Target, the short-chain dehydrogenase/reductase SDR from Rhodobacterales: MDGVIFLAGVYWPQSAQEWVAEEVTAMCDVNFTGVARVLGHVVPQMVARDSGHVVLTGSLSGYRGLPGSVGYSASKAGVMHLAECLHADLVGTGVDVQLVSPGFVRTRLTEKNDFAMPMLMEPEDAARAIFEHINGHGFAKSFPRSFAGLFRLANLLPDALYYRLFG

Starting minibinder: MEVWLDKKKLTLVIRGDEEDMSMFKELRKGDFIEEFREGDAVILVIPLKESEEMEEVLADILKLQ

Computed backbone of the complex, before any changes:
């Protein structure tokens, strides 16, 4: 097999005030530890043969802490950092590492959300963005572009201002 | 659920638990050529006629998230 794409995850939006222990643990276990476990079997083989393609899925919520996203955002931040570490170690080798970081996508799990989902993407549009990135040469792609830009700029703010605006 | 890619053969291999894969098979309406079991995992082999079909498979996986 030439490559692997990690798309699947679990998602339960919740605040710290409404913490459900098994859901928070499951998000960390599935979204982050589960990915690391599979990579433990995949990455050594790709390195040994100097050939491979790994695509990891982060989230715009993984750039910096947000209310209502306890567990999920942390698990995705871990995945995003793991992708960065893999890229740093493997750039210039035959092993290609890429990261995609979507905002909200209309899915079975997000259809049940009782809150607004700004810039909600249809699955077809998100899949196209991922497909185009996989066939390109860049390391990281965040989408939709304008919404991703907001998260990236917000990440540069001092803590006091950030949490006043997003807290 | 993981998606394994063979770029040379234009083949996707999708692995997931029984519940996720049952929902995926219903969504795809039997648009796969092989099905295997490995322990508790279900594995589907999907040949692509062209690379753009990968986009459709990815969209279907995303719908189940």
């Amino acid at each position: 097999m030439d490559g692997v794409i990690f798309l699947a995850g679990v998602y339960w939006p919740q605040s710290a005030q409404e913490w459900v222990a098994e859901e928070v643990t499951a998000m960390c276990d599935v979204n982050f530890t589960g990915v690391a476990r599979v990579l433990g079997h995949v990455v050594p083989q790709m390195v040994a043969r100097d050939s491979g393609h790994v695509v990891l899925t982060g989230s715009l919520s993984g750039y910096r802490g947000l209310p209502g996203s306890v567990g999920y955002s942390a698990s995705k931040a871990g995945v995003m950092h793991l992708a960065e570490c893999l890229h740093a170690d493997l750039v210039g080798t035959g092993v290609d590492v890429q990261l995609v970081s979507p905002g909200f996508v209309r899915t079975r799990l997000t259809e049940k959300n009782d809150f607004a989902m700004p810039m909600l993407m249809e699955p077809e549009d998100a899949a196209r963005a991922i497909f185009e990135h996989i066939n390109g040469h860049g390391f990281a792609k965040s989408f939709p572009r304008s919404f991703a830009g907001l998260f990236r700029l917000a990440n540069l703010l001092p803590d006091a201002l950030y949490y006043r605006l997003f807290g | 659920m993981e998606v394994w890619l063979d770029k040379k053969k234009l083949t996707l291999v999708i692995r997931g638990d029984e519940e996720d894969m049952s929902m995926f098979k219903e969504l795809r309406k039997g648009d796969f050529i092989e099905e295997f079991r490995e322990g508790d995992a279900v594995i589907l082999v999907i040949p692509l006629k062209e690379s753009e079909e990968m986009e459709e498979v990815l969209a279907d996986i995303l719908k189940l998230q």

All structures and binding changes here were predicted by computer, not measured in the lab.

Trial 1 was K7R. The binder's loop residue K7 lay against target D2, hydrogen bonded to it through the backbone, and also bonded to target H53. The mutation had no appreciable effect on predicted binding. Arginine kept both hydrogen bonds, though not the packing, so the two long, basic side chains seemed interchangeable. The starting design remained the incumbent, meaning the best so far.

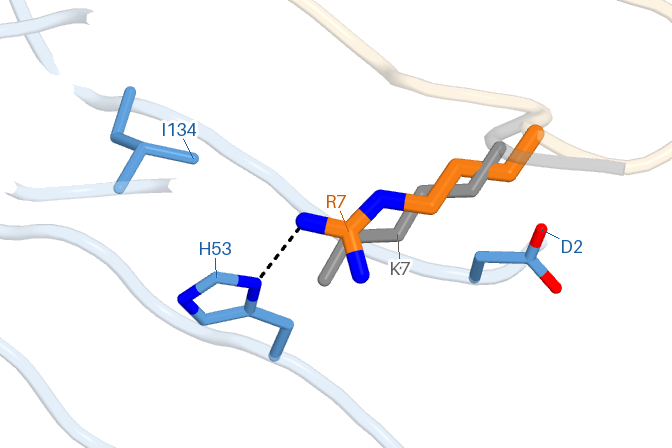
K7R beside target D2, H53 and I134, with the old side chain gray, the new one orange and target residues blue. Dashes in these pictures mark polar contacts in a single prediction; the text follows the consensus of the predictions, so the two can differ.

Trial 2 made E2V in the binder's first strand, where the glutamate rested on target F6. Against the incumbent, it likely tied on modelled binding. Valine only grazed target V4 and I5, and binder Q65 lost a backbone hydrogen bond to target T107. Apparently the F6 contact was dispensable.

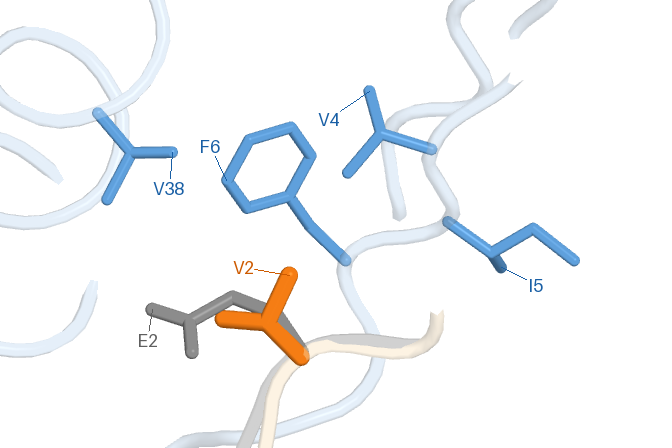
E2V with target V4, I5, F6 and V38.

Trial 3, L58D, changed a leucine in the binder's second helix that lightly touched target I5, L7, A127, I130, F131 and I134. Afterward, predicted affinity was far lower. The variant could not be placed reliably. Those neighbors are all nonpolar, so the likely problem was burying a charge with nothing to compensate for its lost water.

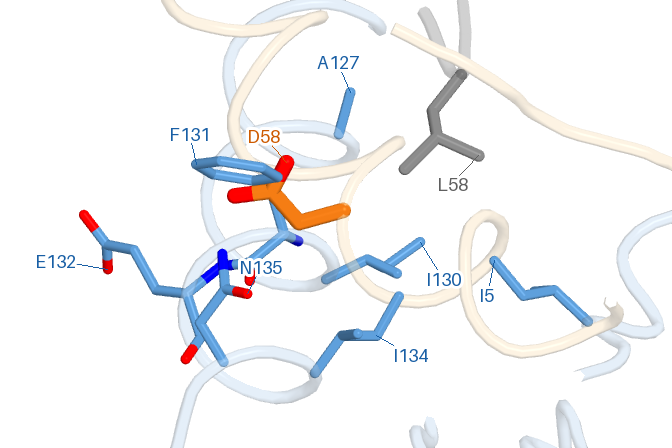
L58D laid onto the incumbent's pose, with target I5, A127, I130, F131, E132, I134 and N135.

Trial 4 changed the binder by L5P. L5 sat against target G3 and made backbone hydrogen bonds with target D2 and G3. What followed was impaired predicted binding, with no dependable model of the complex. Proline has no amide hydrogen and fits strands poorly, so it probably disrupted the pairing between the chains.

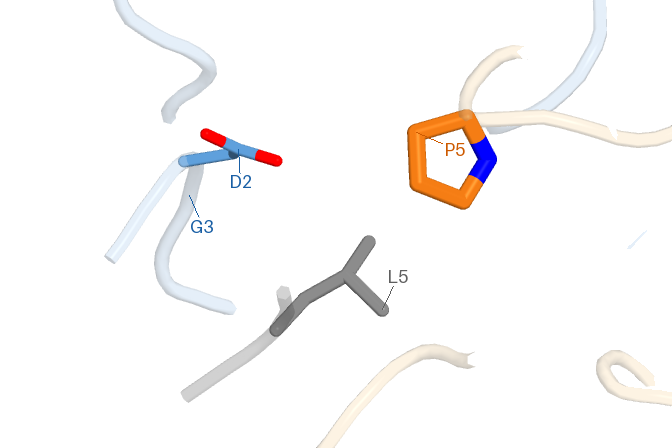
L5P superimposed on the incumbent's pose, beside target D2 and G3.

Trial 5 was Q65I. The binder's last residue packed against target A8 and T107 and hydrogen bonded with G9, T107, R108 and L109. The computed effect was neutral. Isoleucine lay against target L7 and A8 and kept only the backbone bond to T107, so nonpolar packing may have offset the lost polar contacts.

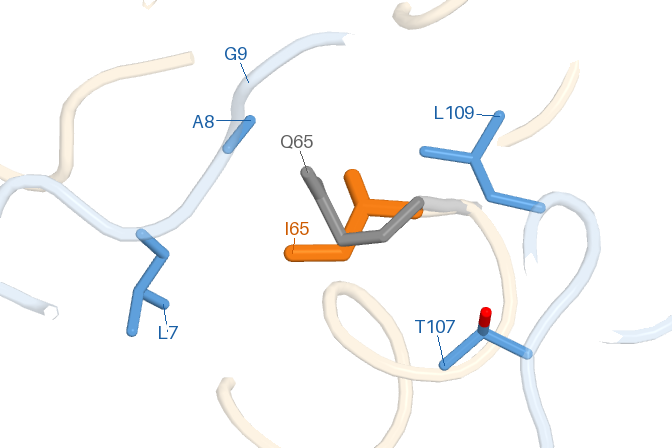
Q65I among target L7, A8, G9, T107 and L109.

Trial 6, E55W, replaced a helix glutamate that contacted target A127, R128 and F131 and formed a salt bridge with R128. It was predicted to tie with the incumbent. Tryptophan kept those neighbors and reached target E124, perhaps gaining about as much in packing as it gave up with the salt bridge.

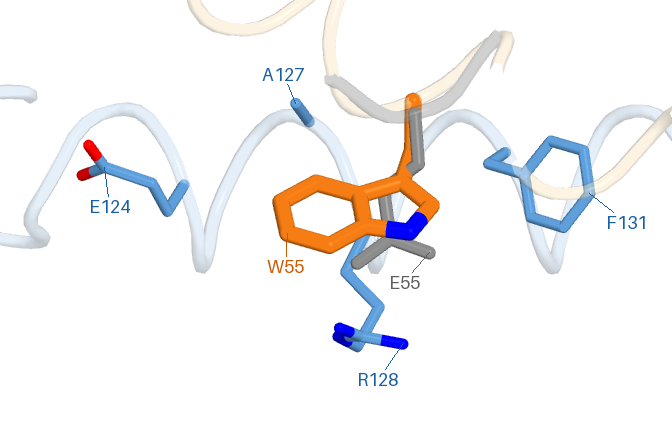
E55W with target E124, A127, R128 and F131.

Trial 7 made L58A, at the leucine that skimmed the nonpolar patch around target I5, L7 and F131. Expected affinity was lower afterward, and the binding geometry was uncertain. Since alanine adds no charge, leucine's bulk probably mattered too, whether for filling the interface or supporting the binder's fold.

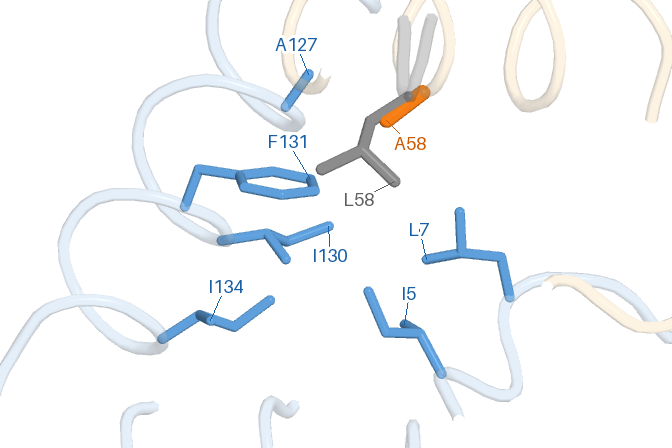
L58A near target I5, L7, A127, I130, F131 and I134.

Trial 8 combined D6G+K7R. Binder D6 touched target M1 and sat near the like-charged target D2, while K7 engaged target D2 and H53. The predicted result was impaired binding, and no trustworthy pose emerged. K7R alone had been neutral, which pointed to the glycine or the combination. Glycine's flexibility may have loosened the strand.

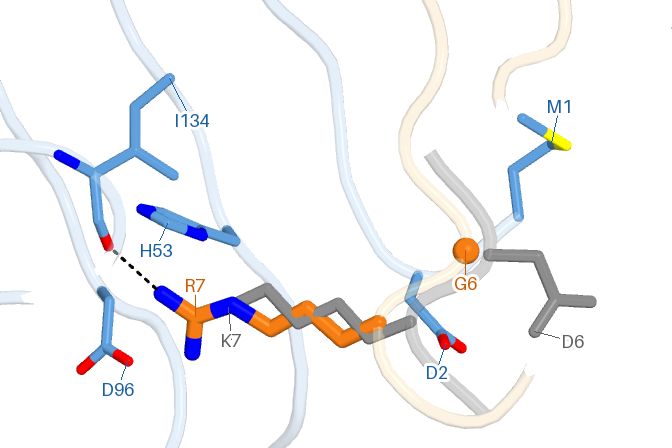
D6G+K7R with target M1, D2, H53, D96 and I134.

Trial 9, M54Y, altered a helix methionine that leaned on target F131. This was unfavorable for predicted binding. The complex was too uncertain to read contacts from, but a rigid ring with a polar tip may not have fitted where flexible methionine did.

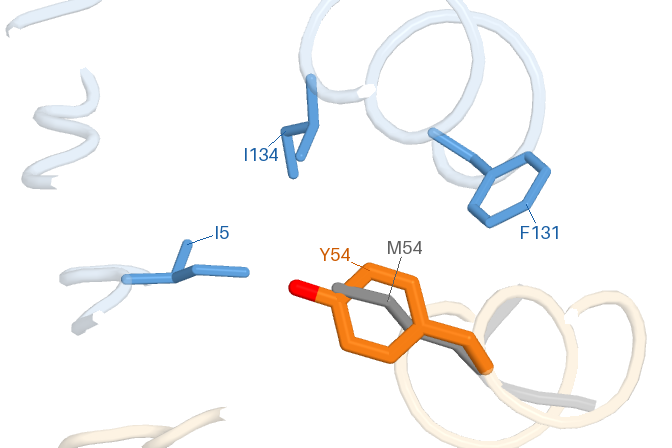
M54Y near target I5, F131 and I134.

Trial 10 was L62K, at a leucine packed against A126 and A127 on the target helix. It likely lost to the incumbent on computed binding. Lysine contacted target P123 instead. Binder L58 gained packing with target F131, while Q65 lost its hydrogen bond to target G9. The small, nonpolar alanines presumably suited leucine better than a charged side chain.

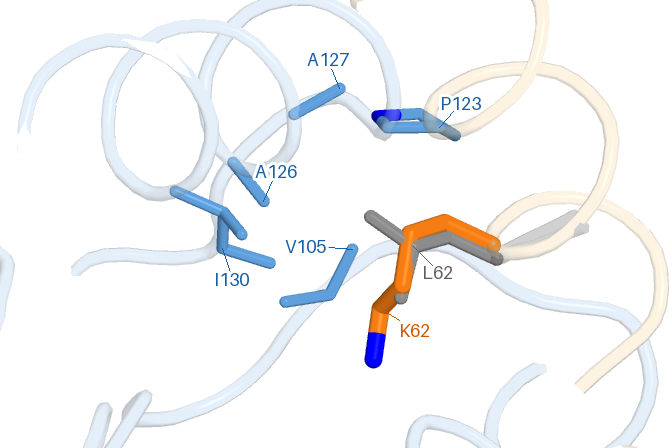
L62K with target V105, P123, A126, A127 and I130.

Trial 11 paired W4A+K8N. Binder W4 covered target M1, V4, V38 and V42, whereas K8 only brushed target D2. After these mutations, modelled affinity was lower. Neither new residue held a consistent target contact. Losing the large hydrophobic ring was the more plausible cause, although neither mutation was tested alone.

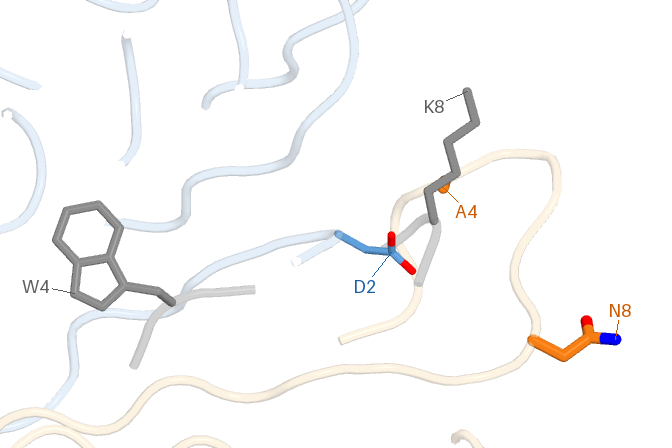
W4A+K8N near target D2, with the old binder laid onto the new pose.

Trial 12 changed the first strand by V3L+L5K. Binder V3 packed against target I5 and paired with its backbone, and L5 paired with target D2 and G3. Predicted binding suffered, and the binder's placement became unreliable. A charge near nonpolar target residues could have been responsible, as could the loss of strand-favoring valine.

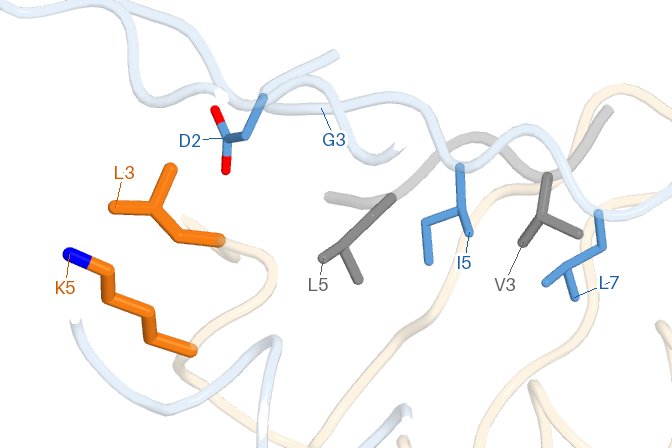
V3L+L5K laid onto the incumbent's pose, with target D2, G3, I5 and L7.

Trial 13 was L5W. Beyond its backbone bonds to target D2 and G3, the leucine packed only against G3. The mutation was strongly favorable for predicted binding and gave a new incumbent. Tryptophan preserved the backbone bonds while spreading across target G3, V4, I5, H53 and I134. Binder M1 also gained a backbone bond with target L7, and binder L58 settled against target I5 and A127. The broad ring probably filled space between the target's strands and helix that leucine had left open.

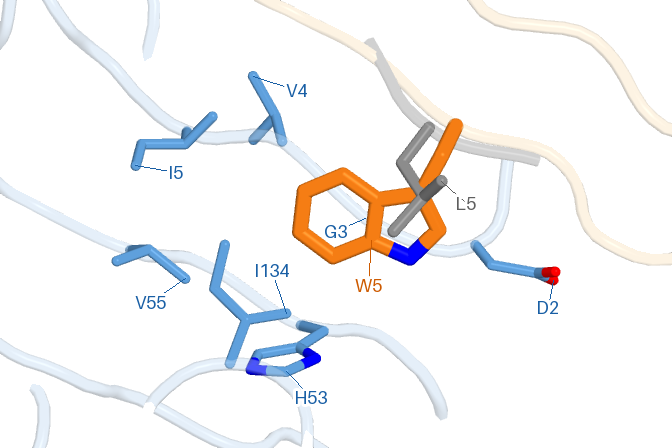
L5W among target D2, G3, V4, I5, H53, V55 and I134.

Trial 14 added K63T to the L5W design. K63 had a backbone bond with target R108, packing with P123 and a salt bridge with E124. A tie with the incumbent was predicted. Threonine kept all but the salt bridge, suggesting that this charge pair contributed little. Elsewhere, binder D6 gained a hydrogen bond to the backbone of target M1, and L58 lost its packing with target I5.

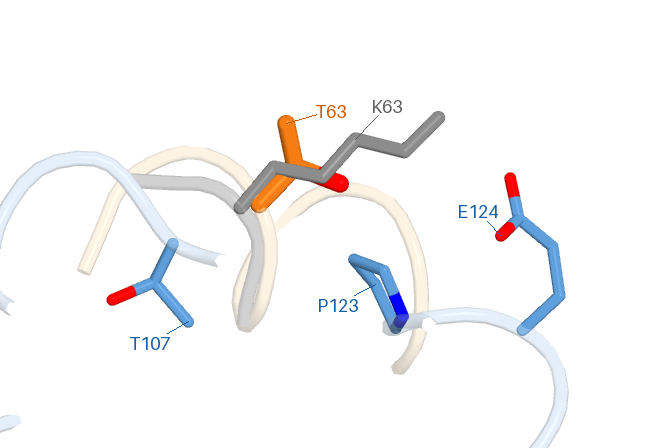
K63T beside target T107, P123 and E124.

Trial 15, V13A, shortened a residue in the binder's second strand that touched target M1. Predicted affinity was higher afterward, so the incumbent became L5W+V13A. Alanine made no lasting contact with the target, and the contacts did not explain the gain.

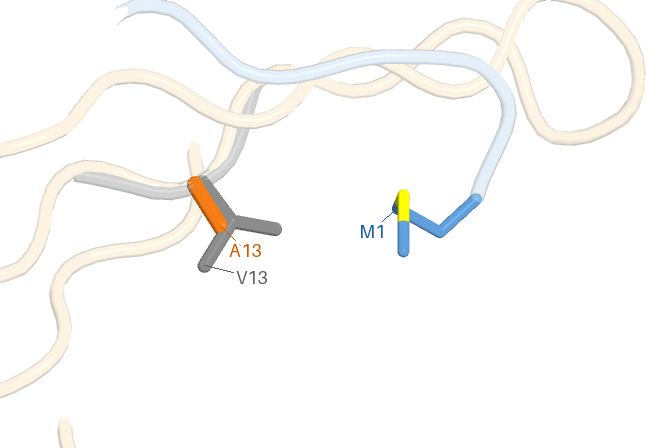
V13A near target M1.

Trial 16 introduced V3M+W4L, where V3 engaged target I5 and W4 spanned target M1, V4, V38 and V42. There was no net effect on computed binding. Methionine retained valine's contacts, leucine kept only M1 and V4, and binder L58 lost packing with target L7. Reaching V38 and V42 therefore seemed optional as long as M1 and V4 stayed covered.

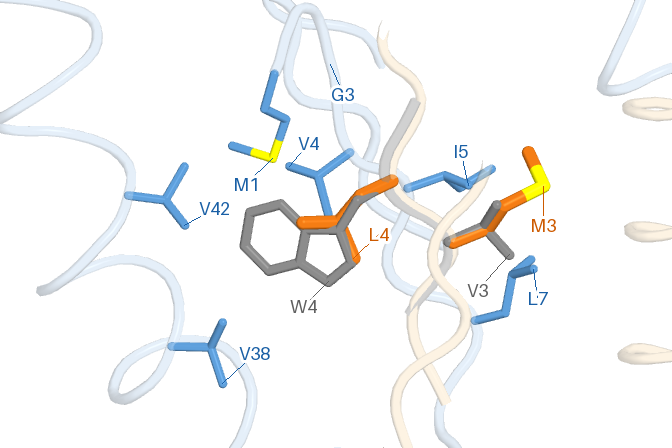
V3M+W4L with target M1, G3, V4, I5, L7, V38 and V42.

Trial 17 made D20S in the binder's first helix, at a position with no persistent target contact. It was neutral for predicted binding. Serine did not engage the target either, as expected for a site away from the interface.

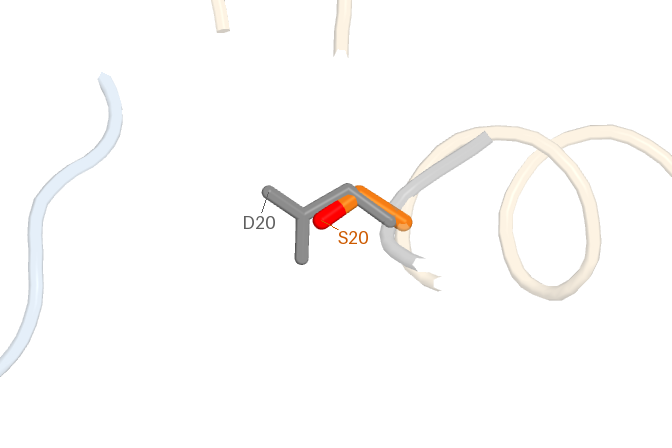
D20S, with no target residue close enough to be drawn.

Trial 18 was W4F+S51P. W4 lay across target M1, V4, V38 and V42, and binder S51 touched target F131. Against the incumbent, the pair likely won on modelled binding, and both were carried forward. Phenylalanine held M1 and V4, while proline only grazed F131. Binder E2 lost packing with target V4, as did L58 with target F131, so the contacts offered no clear explanation. The smaller ring may have fitted more easily, or proline may have steadied the beginning of the second helix, but neither mutation could be credited alone.

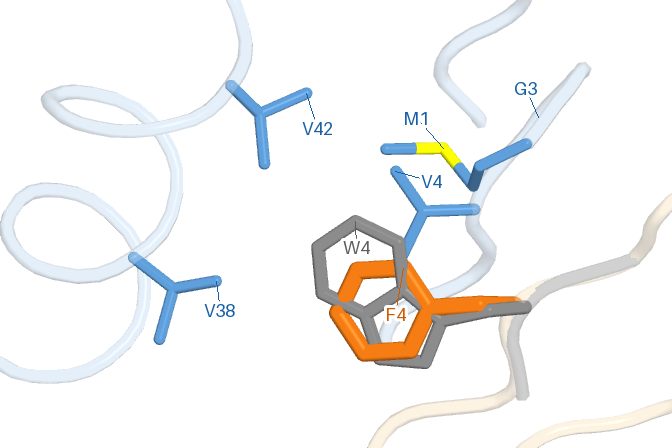
W4F with target M1, G3, V4, V38 and V42.

Trial 19, K63Q, replaced the lysine that contacted target R108 and P123 and formed a salt bridge with E124. Expected affinity was about the same, and the incumbent stayed. Glutamine kept the R108 backbone bond and the P123 packing, while binder Q65 lost its packing with target A8. As with threonine, the salt bridge appeared expendable.

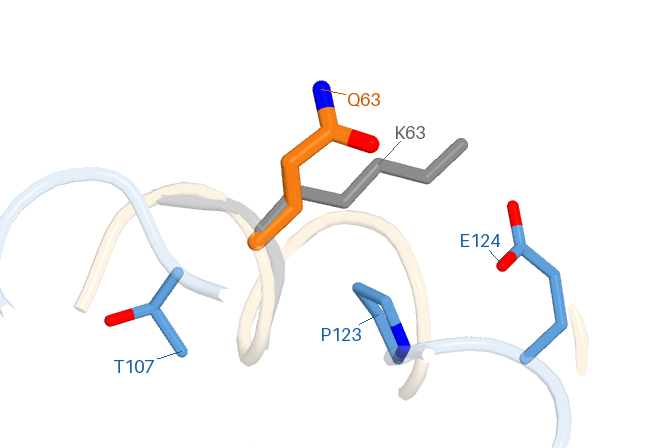
K63Q beside target T107, P123 and E124.

The best design in the series carried W4F+L5W+V13A+S51P. Its interface was modelled confidently, and its predicted binding ranked far above that of the start.

Final sequence: MEVFWDKKKLTLAIRGDEEDMSMFKELRKGDFIEEFREGDAVILVIPLKEPEEMEEVLADILKLQ

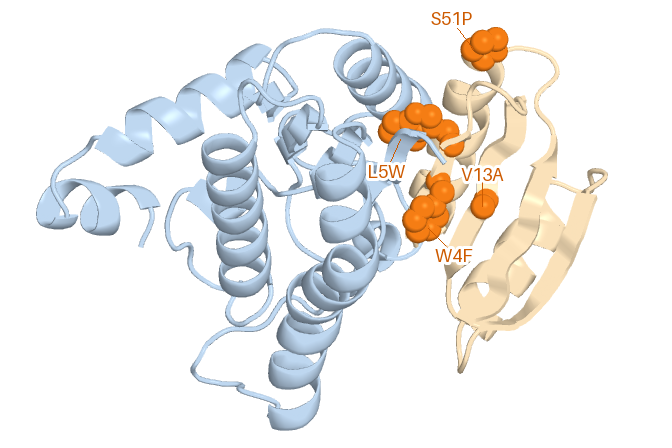
The whole final complex, with the target pale blue, the binder pale orange and side chains that differ from the start as orange spheres.

For this target, the predictions favored a binder whose first strand paired with the target's N-terminal strand, with backbone bonds from binder positions 1, 3 and 5. The clearest side-chain preference was tryptophan at 5, reaching target V4, I5, H53 and I134. Position 4 appeared to need a sizeable hydrophobic residue over target M1 and V4, with phenylalanine ranking best when accompanied by P51. Valine at 3 suited target I5, and alanine was preferred to valine at 13.

Along the second helix, the predictions favored methionine at 54 against target F131, leucine at 58 in the nonpolar patch around target L7, and leucine at 62 over target A126 and A127. Binder residues 63 to 65 added backbone bonds to target R108 and L109, though the side chains at 63 and 65 tolerated change, and the salt bridges from 55 and 63 could each be given up. The things to avoid were proline at 5, tyrosine at 54, lysine at 62, and alanine or especially aspartate at 58. Alanine at 4, lysine at 5 and glycine at 6 were also suspect, although each was seen only alongside another mutation.